# Mutating a nanobody against a transposase helix-turn-helix protein

The target was a transposase helix-turn-helix domain-containing protein from Cyanophyceae.

Target sequence: MTSPLERIESHPQEAKRLIGIRYEDFISLVMLAEQRHIEKQAEIEKNKIRLIAPGGGRSAEMTVKQGICLCLVYLRQKPTFEILGLLFSVSRNKANKTFNYWVEILP

Starting nanobody, numbered sequentially along the chain: EVQLLESGGGEVQPGGSLRLSCAASGFIVLILEWSWYRQAPGKQREWVSTIRLNGKTKYAESVKGRFTISRDNAKNTLYLQMSSLRAEDTAVYYCATRAIVKIGGPLGSQDYWGQGTLVTVKP

The two are predicted to dock like this:
């Protein structure tokens, strides 16, 4: 099953239509998102004494690149979160949480 | 160069409705937030409403229940539906955005403002 990410990586010229931005701009956005993700995780680690180790054993199968692609598909195509989950092989709830995480991280 | 262009302003009677639009053009990677502001003659510019990338909206208390902000990401267009207009809503309405753009190479966040569109509510 071809995911939207696999599609735009094999057919970069389709990125603008499918996710709303050109492929090279998508890659640049992923790099920015990776940096902000690292900064967010460092902030969480700094506060570790106040927190019980969150979600040990939780599998985070979505890469940053897949997560950003999921956001852009949602914004461009406006599928339900159920369809979005099918496209990225995650649950409806995981799709929703992934979307909300990345739209908060990007600012 | 990123440009924001407002339209839809005009004269309206009290209790009337108007729909403002703001079209964004230029090399924009992603629009993170869009806002409407307004400035009445002789007054400071005041915030009216904001819509975020995730669709969450906020409104100034003075316009809650009367104004609705929305965005169309495919058209890079922001809307403000104004209903139950009052004389106090007379102002120049500006759209503003925080967007991710390329500035000489790396991506960065920048704020942009439109030139404004006049709304006049005649008494």
């Amino acid at each position: 099953m071809t995911s939207p990410l696999e599609r735009i990586e094999s057919h970069p010229q389709e990125a603008k239509r499918l996710i709303g931005i050109r492929y090279e701009d998508f890659i640049s956005l992923v790099m920015l998102a990776e940096q902000r993700h690292i900064e967010k995780q460092a902030e969480i680690e700094k506060n570790k004494i106040r927190l019980i180790a969150p979600g040990g054993g939780r599998s985070a199968e979505m890469t940053v690149k897949q997560g950003i692609c999921l956001c852009l598909v949602y914004l461009r195509q406006k599928p339900t979160f159920e369809i979005l989950g099918l496209l990225f092989s995650v649950s409806r709830n995981k799709a929703n949480k992934t979307f909300n995480y990345w739209v908060e991280i990007l600012p | 160069e990123v440009q924001l262009l407002e339209s839809g302003g005009g004269e309206v009677q009290p209790g009337g409705s108007l729909r403002l639009s703001c079209a964004a053009s230029g090399f924009i990677v992603l629009i993170l937030e869009w806002s409407w502001y307004r400035q009445a003659p002789g007054k400071q510019r005041e915030w009216v409403s904001t819509i975020r990338l995730n669709g969450k909206t906020k409104y100034a208390e003075s316009v809650k229940g009367r104004f609705t902000i929305s965005r169309d990401n495919a058209k890079n267009t922001l809307y403000l539906q104004m209903s139950s207009l009052r004389a106090e809503d007379t102002a120049v309405y500006y759209c503003a955005t925080r967007a991710i753009v390329k500035i000489g190479g790396p991506l960065g966040s920048q704020d942009y403002w439109g030139q404004g569109t006049l709304v006049t509510v005649k008494p």

All structures and binding changes described here were computed rather than measured.

## Trial 1: L30->F/L53->F

In the prediction, L30->F/L53->F seemed to hurt binding relative to the starting template. Binder L30 in CDR1 had grazed target L72, L75 and L106, while binder L53 in CDR2 had rested against target L75 and V103. The variant could not be placed reliably. A ring may have been too bulky at either site, and neither mutation was kept.

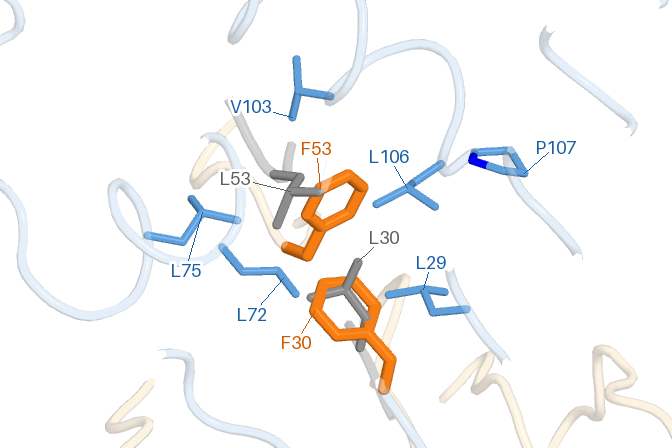
L30->F/L53->F near target L72, L75, V103 and L106, with old side chains gray, new ones orange and target residues blue. Only one of the repeated predictions is pictured each time, with dashes for its possible hydrogen bonds; a bond that most other predictions lack is treated as absent in the text.

## Trial 2: L32->Y

The L32->Y variant was predicted to be less able to bind. Binder L32 in CDR1 had lain against target L106 and P107, whereas tyrosine gave no dependable binding arrangement. This nonpolar patch may suit a compact side chain better, and leucine stayed.

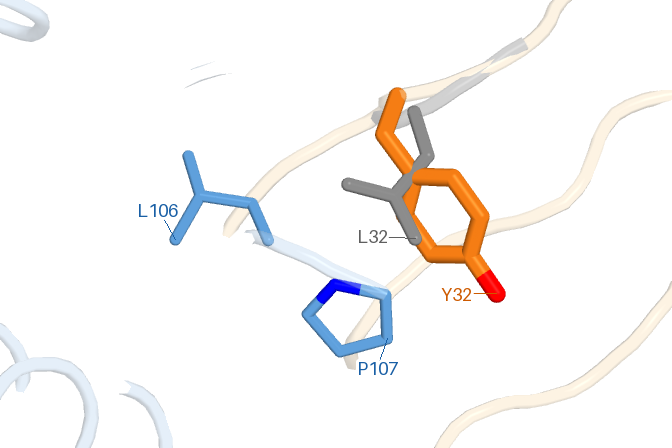
L32->Y beside target L106 and P107.

## Trial 3: S109->Y

The mutation S109->Y improved computed affinity. Binder S109 in CDR3 had made no consistent contact. Tyrosine reached target L32, L106 and P107 and formed a hydrogen bond to the backbone of target L106. Its ring probably covered nonpolar surface beyond the reach of serine. This variant became the template.

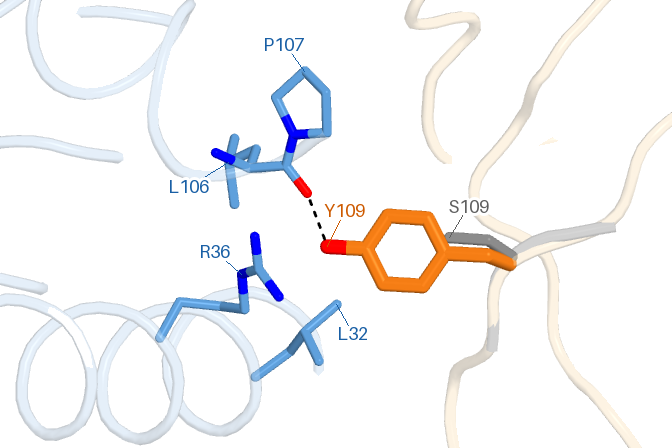
S109->Y among target L32, R36, L106 and P107.

## Trial 4: W34->S

After W34->S, the binder was expected to bind far more tightly. Neither residue at this CDR1 position touched the target consistently, so the contacts did not explain the gain. Removing a large ring may have let the binding loops settle differently. S34 joined Y109 in the template.

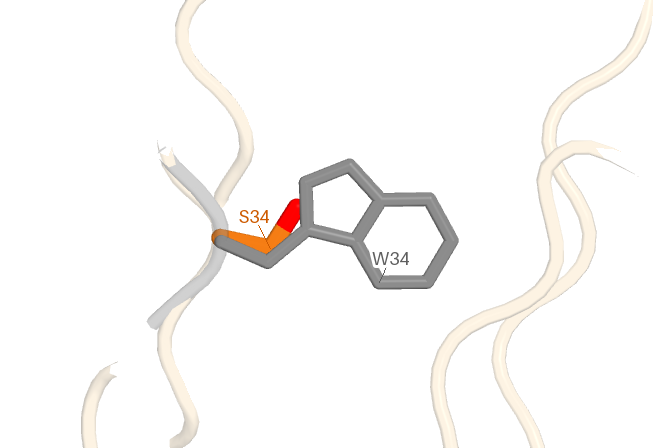
W34->S, with no target residue close enough to be drawn.

## Trial 5: L107->R/Y109->F

As modelled, L107->R/Y109->F appeared to hurt binding severely. Binder L107 in CDR3 had sat against target S28 and L29. In this template, binder Y109 touched target L32 and P107 and hydrogen-bonded to target R36 and the L106 backbone. The pair added charge at a packing site and removed a hydroxyl, and either could have mattered. No trustworthy complex emerged, and both were dropped.

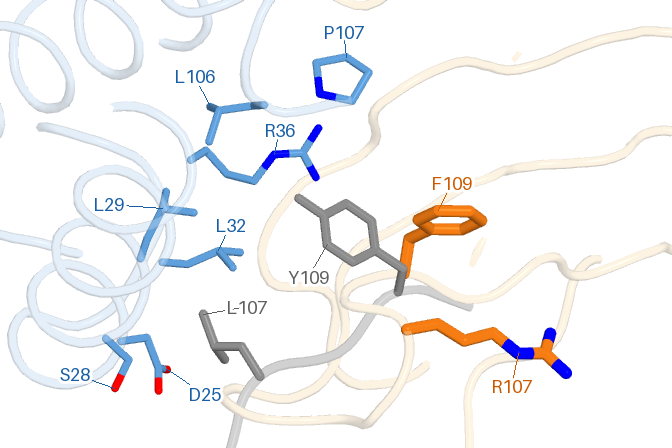
L107->R/Y109->F laid onto the template's pose, near target S28, L29, L32, R36, L106 and P107.

## Trial 6: L30->I

The L30->I variant was predicted to be far less able to bind. Binder L30 had only brushed target L72, L75 and L106, and isoleucine kept the light contacts with L72 and L75. So small a difference hardly explained the loss, although branching nearer the backbone may have strained CDR1. Leucine was retained.

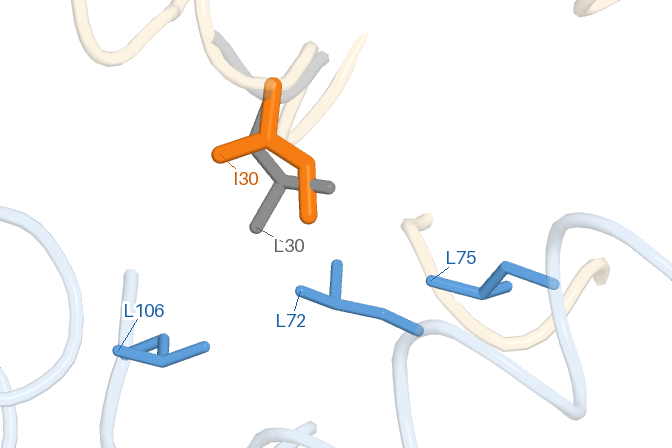
L30->I near target L72, L75 and L106.

## Trial 7: Y109->F

On its own, Y109->F weakened computed affinity. Phenylalanine still met target L32 but lost the contact with target P107 and the hydrogen bonds to target R36 and the L106 backbone. The hydroxyl probably helped position the ring, and tyrosine stayed. The larger loss in trial 5 suggested that L107->R had done additional harm.

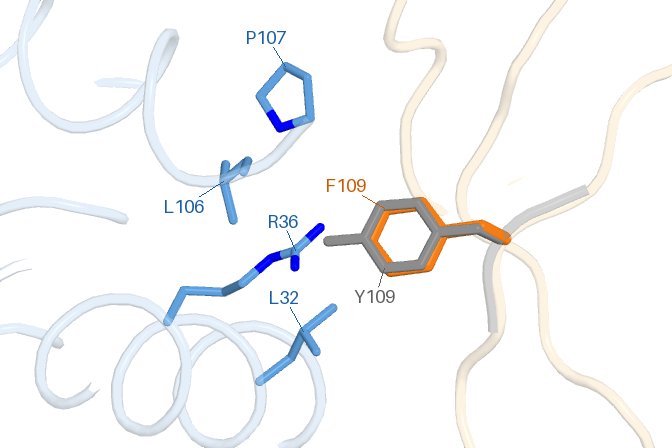
Y109->F among target L32, R36, L106 and P107.

## Trial 8: I100->M/L107->Y

After I100->M/L107->Y, the binder was expected to bind much more loosely. In CDR3, binder I100 had leaned on target L32, and binder L107 on target S28 and L29. The variant's placement was uncertain. Longer side chains may have crowded this target helix, but their effects could not be separated, and neither was kept.

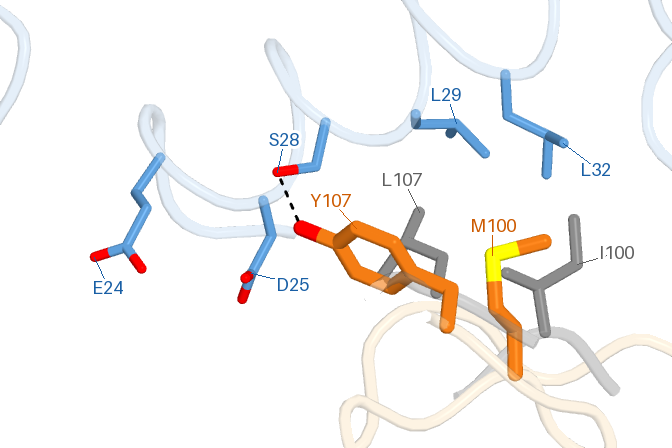
I100->M/L107->Y beside target E24, D25, S28, L29 and L32.

## Trial 9: L107->E

In the calculation, L107->E seemed to hurt binding greatly. Leucine had fitted against target S28 and L29, while glutamate left no credible docked structure. Burying a carboxylate there, near acidic target D25, was probably costly. The template was unchanged.

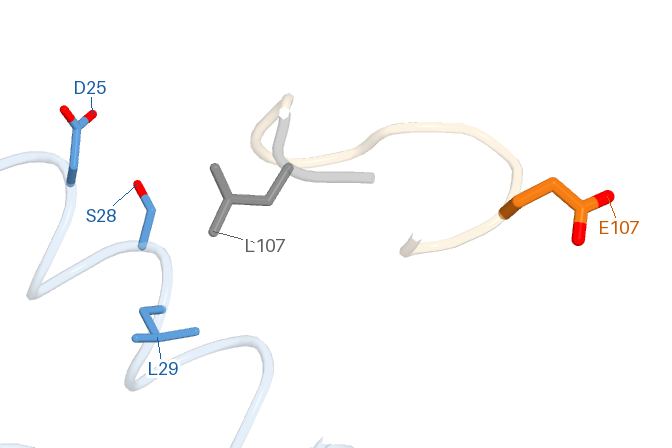
L107->E laid onto the template's pose, near target D25, S28 and L29.

## Trial 10: R52->N

The R52->N variant was predicted to bind far less well. Binder R52 in CDR2 had formed a salt bridge with target E104. Asparagine is shorter and neutral, so losing that charge pair plausibly explained why the variant could not be positioned with confidence. Arginine remained.

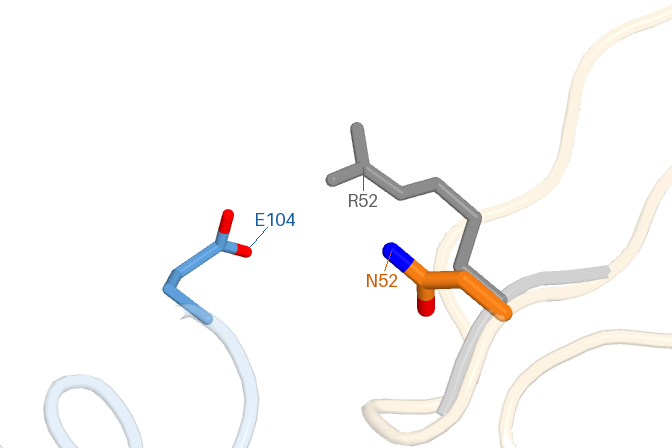
R52->N laid onto the template's pose, beside target E104.

## Trial 11: L32->D

The mutation L32->D sharply weakened modelled affinity. Leucine had covered target L106 and P107, but aspartate yielded no reliable complex. Those nonpolar side chains presumably offered nothing to replace the water around a carboxylate. The mutation was discarded.

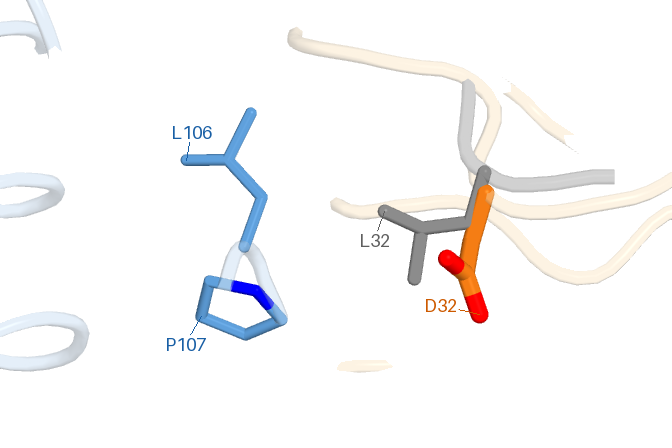
L32->D beside target L106 and P107.

## Trial 12: L32->F/L107->H

After L32->F/L107->H, much looser binding was predicted. Binder L32 had contacted target L106 and P107, and binder L107 had contacted target S28 and L29. With flat rings replacing both leucines, the binding geometry was unresolved. Either ring may have fitted poorly, and neither was carried forward.

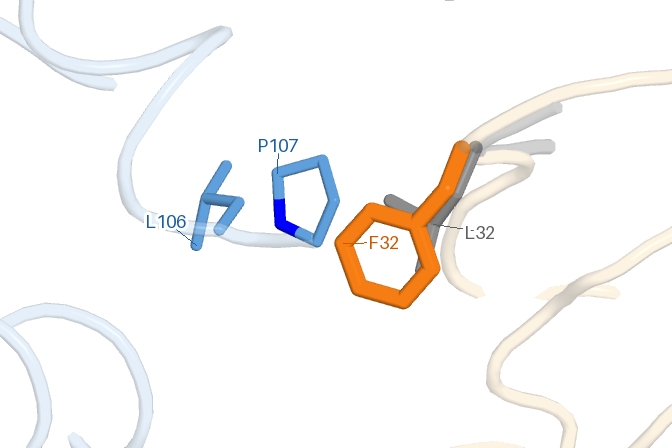
L32->F, with the variant laid onto the template's pose, near target L106 and P107.

## Trial 13: L107->S

As computed, L107->S appeared to hurt binding badly. Serine gave no convincing placement and was probably too small and polar to replace leucine against target S28 and L29. Charge or excess bulk alone thus seemed insufficient to explain this position's sensitivity. The template kept L107.

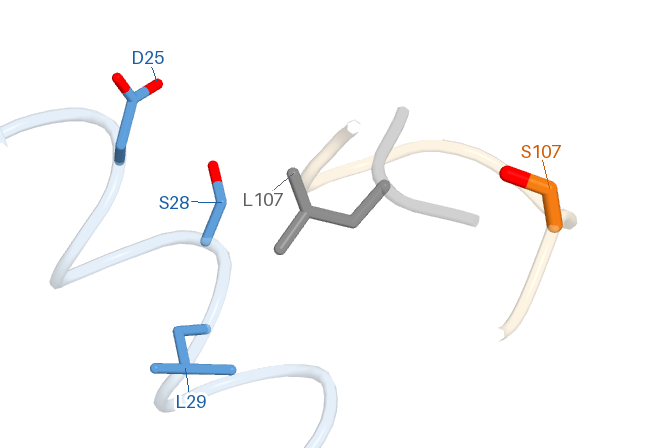
L107->S laid onto the template's pose, near target D25, S28 and L29.

## Trial 14: L32->Y

On the template carrying S34 and Y109, the L32->Y variant was predicted to be far less able to bind. Tyrosine touched target P107 but lost target L106. Binder V29 also replaced binder F27 against target D25, suggesting that the ring shifted CDR1. As in trial 2, the mutation was dropped.

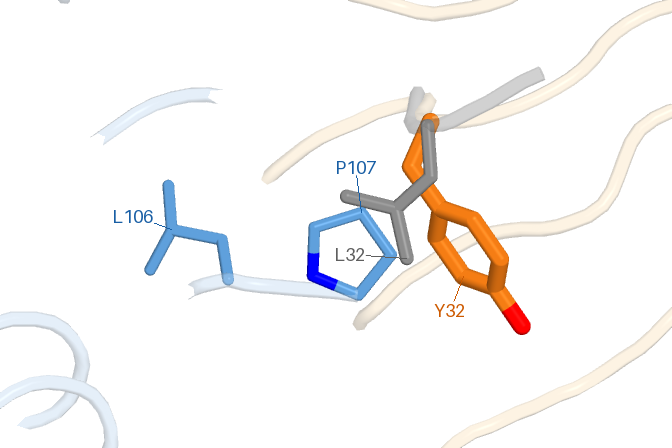
L32->Y next to target L106 and P107.

## Trial 15: N54->L

The mutation N54->L greatly weakened predicted affinity. Binder N54 in CDR2 had touched target V103 and hydrogen-bonded to target E104. With leucine, no dependable complex was obtained, perhaps because a bulky nonpolar group sat poorly beside that carboxylate. Leucine was not adopted.

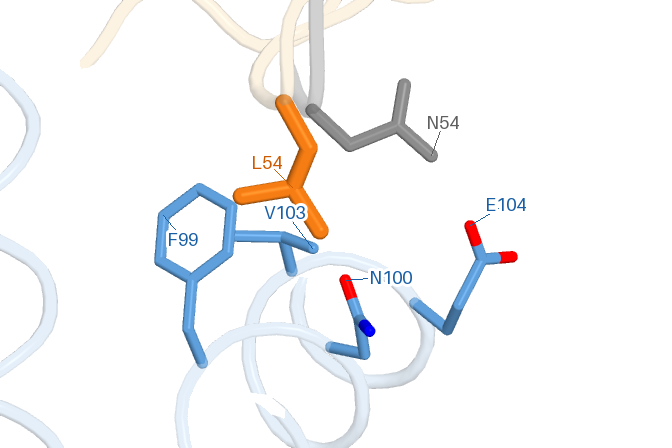
N54->L laid onto the template's pose, near target F99, N100, V103 and E104.

## Trial 16: L32->I

After L32->I, the binder was expected to bind about as before. Isoleucine preserved the contacts with target L106 and P107. Alongside the tyrosine and aspartate results, this suggested a preference for a medium-sized aliphatic side chain. With no clear gain, the template kept leucine.

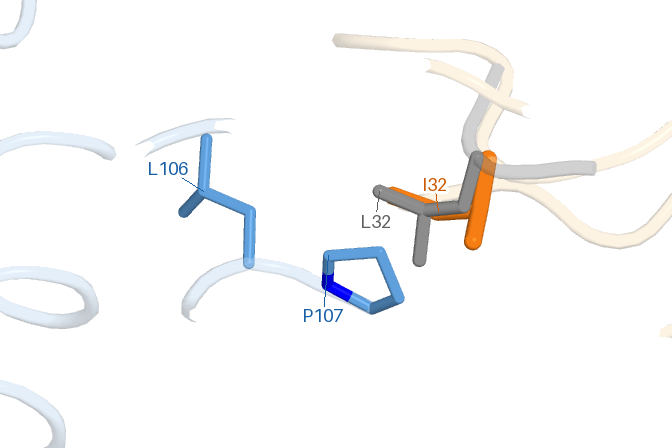
L32->I beside target L106 and P107.

## Trial 17: N54->S/K102->R

In the prediction, N54->S/K102->R seemed to help binding. Binder S54 stayed against target V103 but lost the hydrogen bond to target E104. In CDR3, binder R102 kept lysine's salt bridge with target D25, remained near the like charge of target R22, and added a hydrogen bond to target S28.

Elsewhere, binder V29 replaced binder F27 against target D25, binder L30 met target L29, and binder R98 hydrogen-bonded to the backbone of target P107. Binder L32 lost target P107, and binder I100 lost target L32. Arginine's broader hydrogen-bonding group may have helped, but neither mutation was tested alone. Both entered the template.

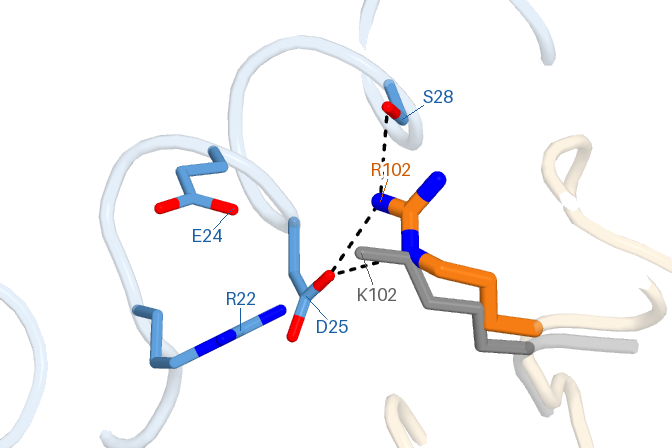
K102->R among target R22, E24, D25 and S28.

## The resulting design: W34->S/N54->S/K102->R/S109->Y

The trial 17 variant was the best overall. It was predicted to bind far better than the start, and its interface was modelled with confidence.

Final sequence: EVQLLESGGGEVQPGGSLRLSCAASGFIVLILESSWYRQAPGKQREWVSTIRLSGKTKYAESVKGRFTISRDNAKNTLYLQMSSLRAEDTAVYYCATRAIVRIGGPLGYQDYWGQGTLVTVKP

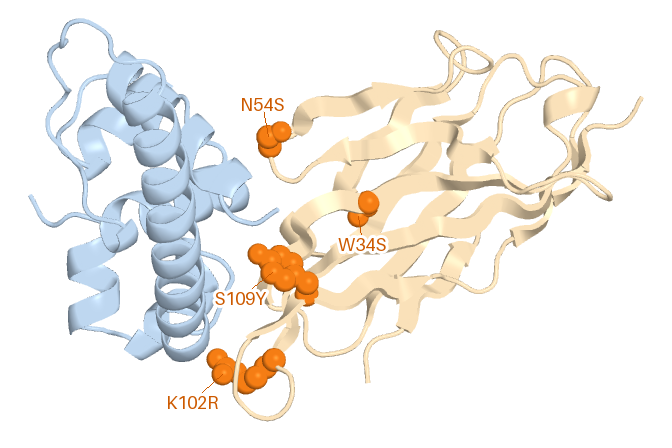
The final complex, with the target pale blue, the binder pale orange and side chains that differ from the start as orange spheres.

## What this target wants from a binder

The predictions favored medium-sized aliphatic side chains on the target's nonpolar patches: binder L107 against target S28 and L29, and leucine or isoleucine at binder position 32 against target L106. Binder position 30 strongly preferred leucine to isoleucine. Binder V29 covered target I21 and D25, and binder L53 covered target L75 and V103, though neither was varied alone.

Around this packing, the favored design paired binder R52 with target E104 and binder R102 with target D25, while binder R98 reached the target backbone. Binder position 54 appeared to suit a small polar residue. Tyrosine was preferred to serine or phenylalanine at binder position 109, although only its contact with target P107 persisted in the final model. Serine was strongly favored over tryptophan at binder position 34 despite making no steady contact.

On the binder, the predictions argued against glutamate, serine and probably arginine at 107, tyrosine or aspartate at 32, leucine at 54, and giving up the salt bridge at 52.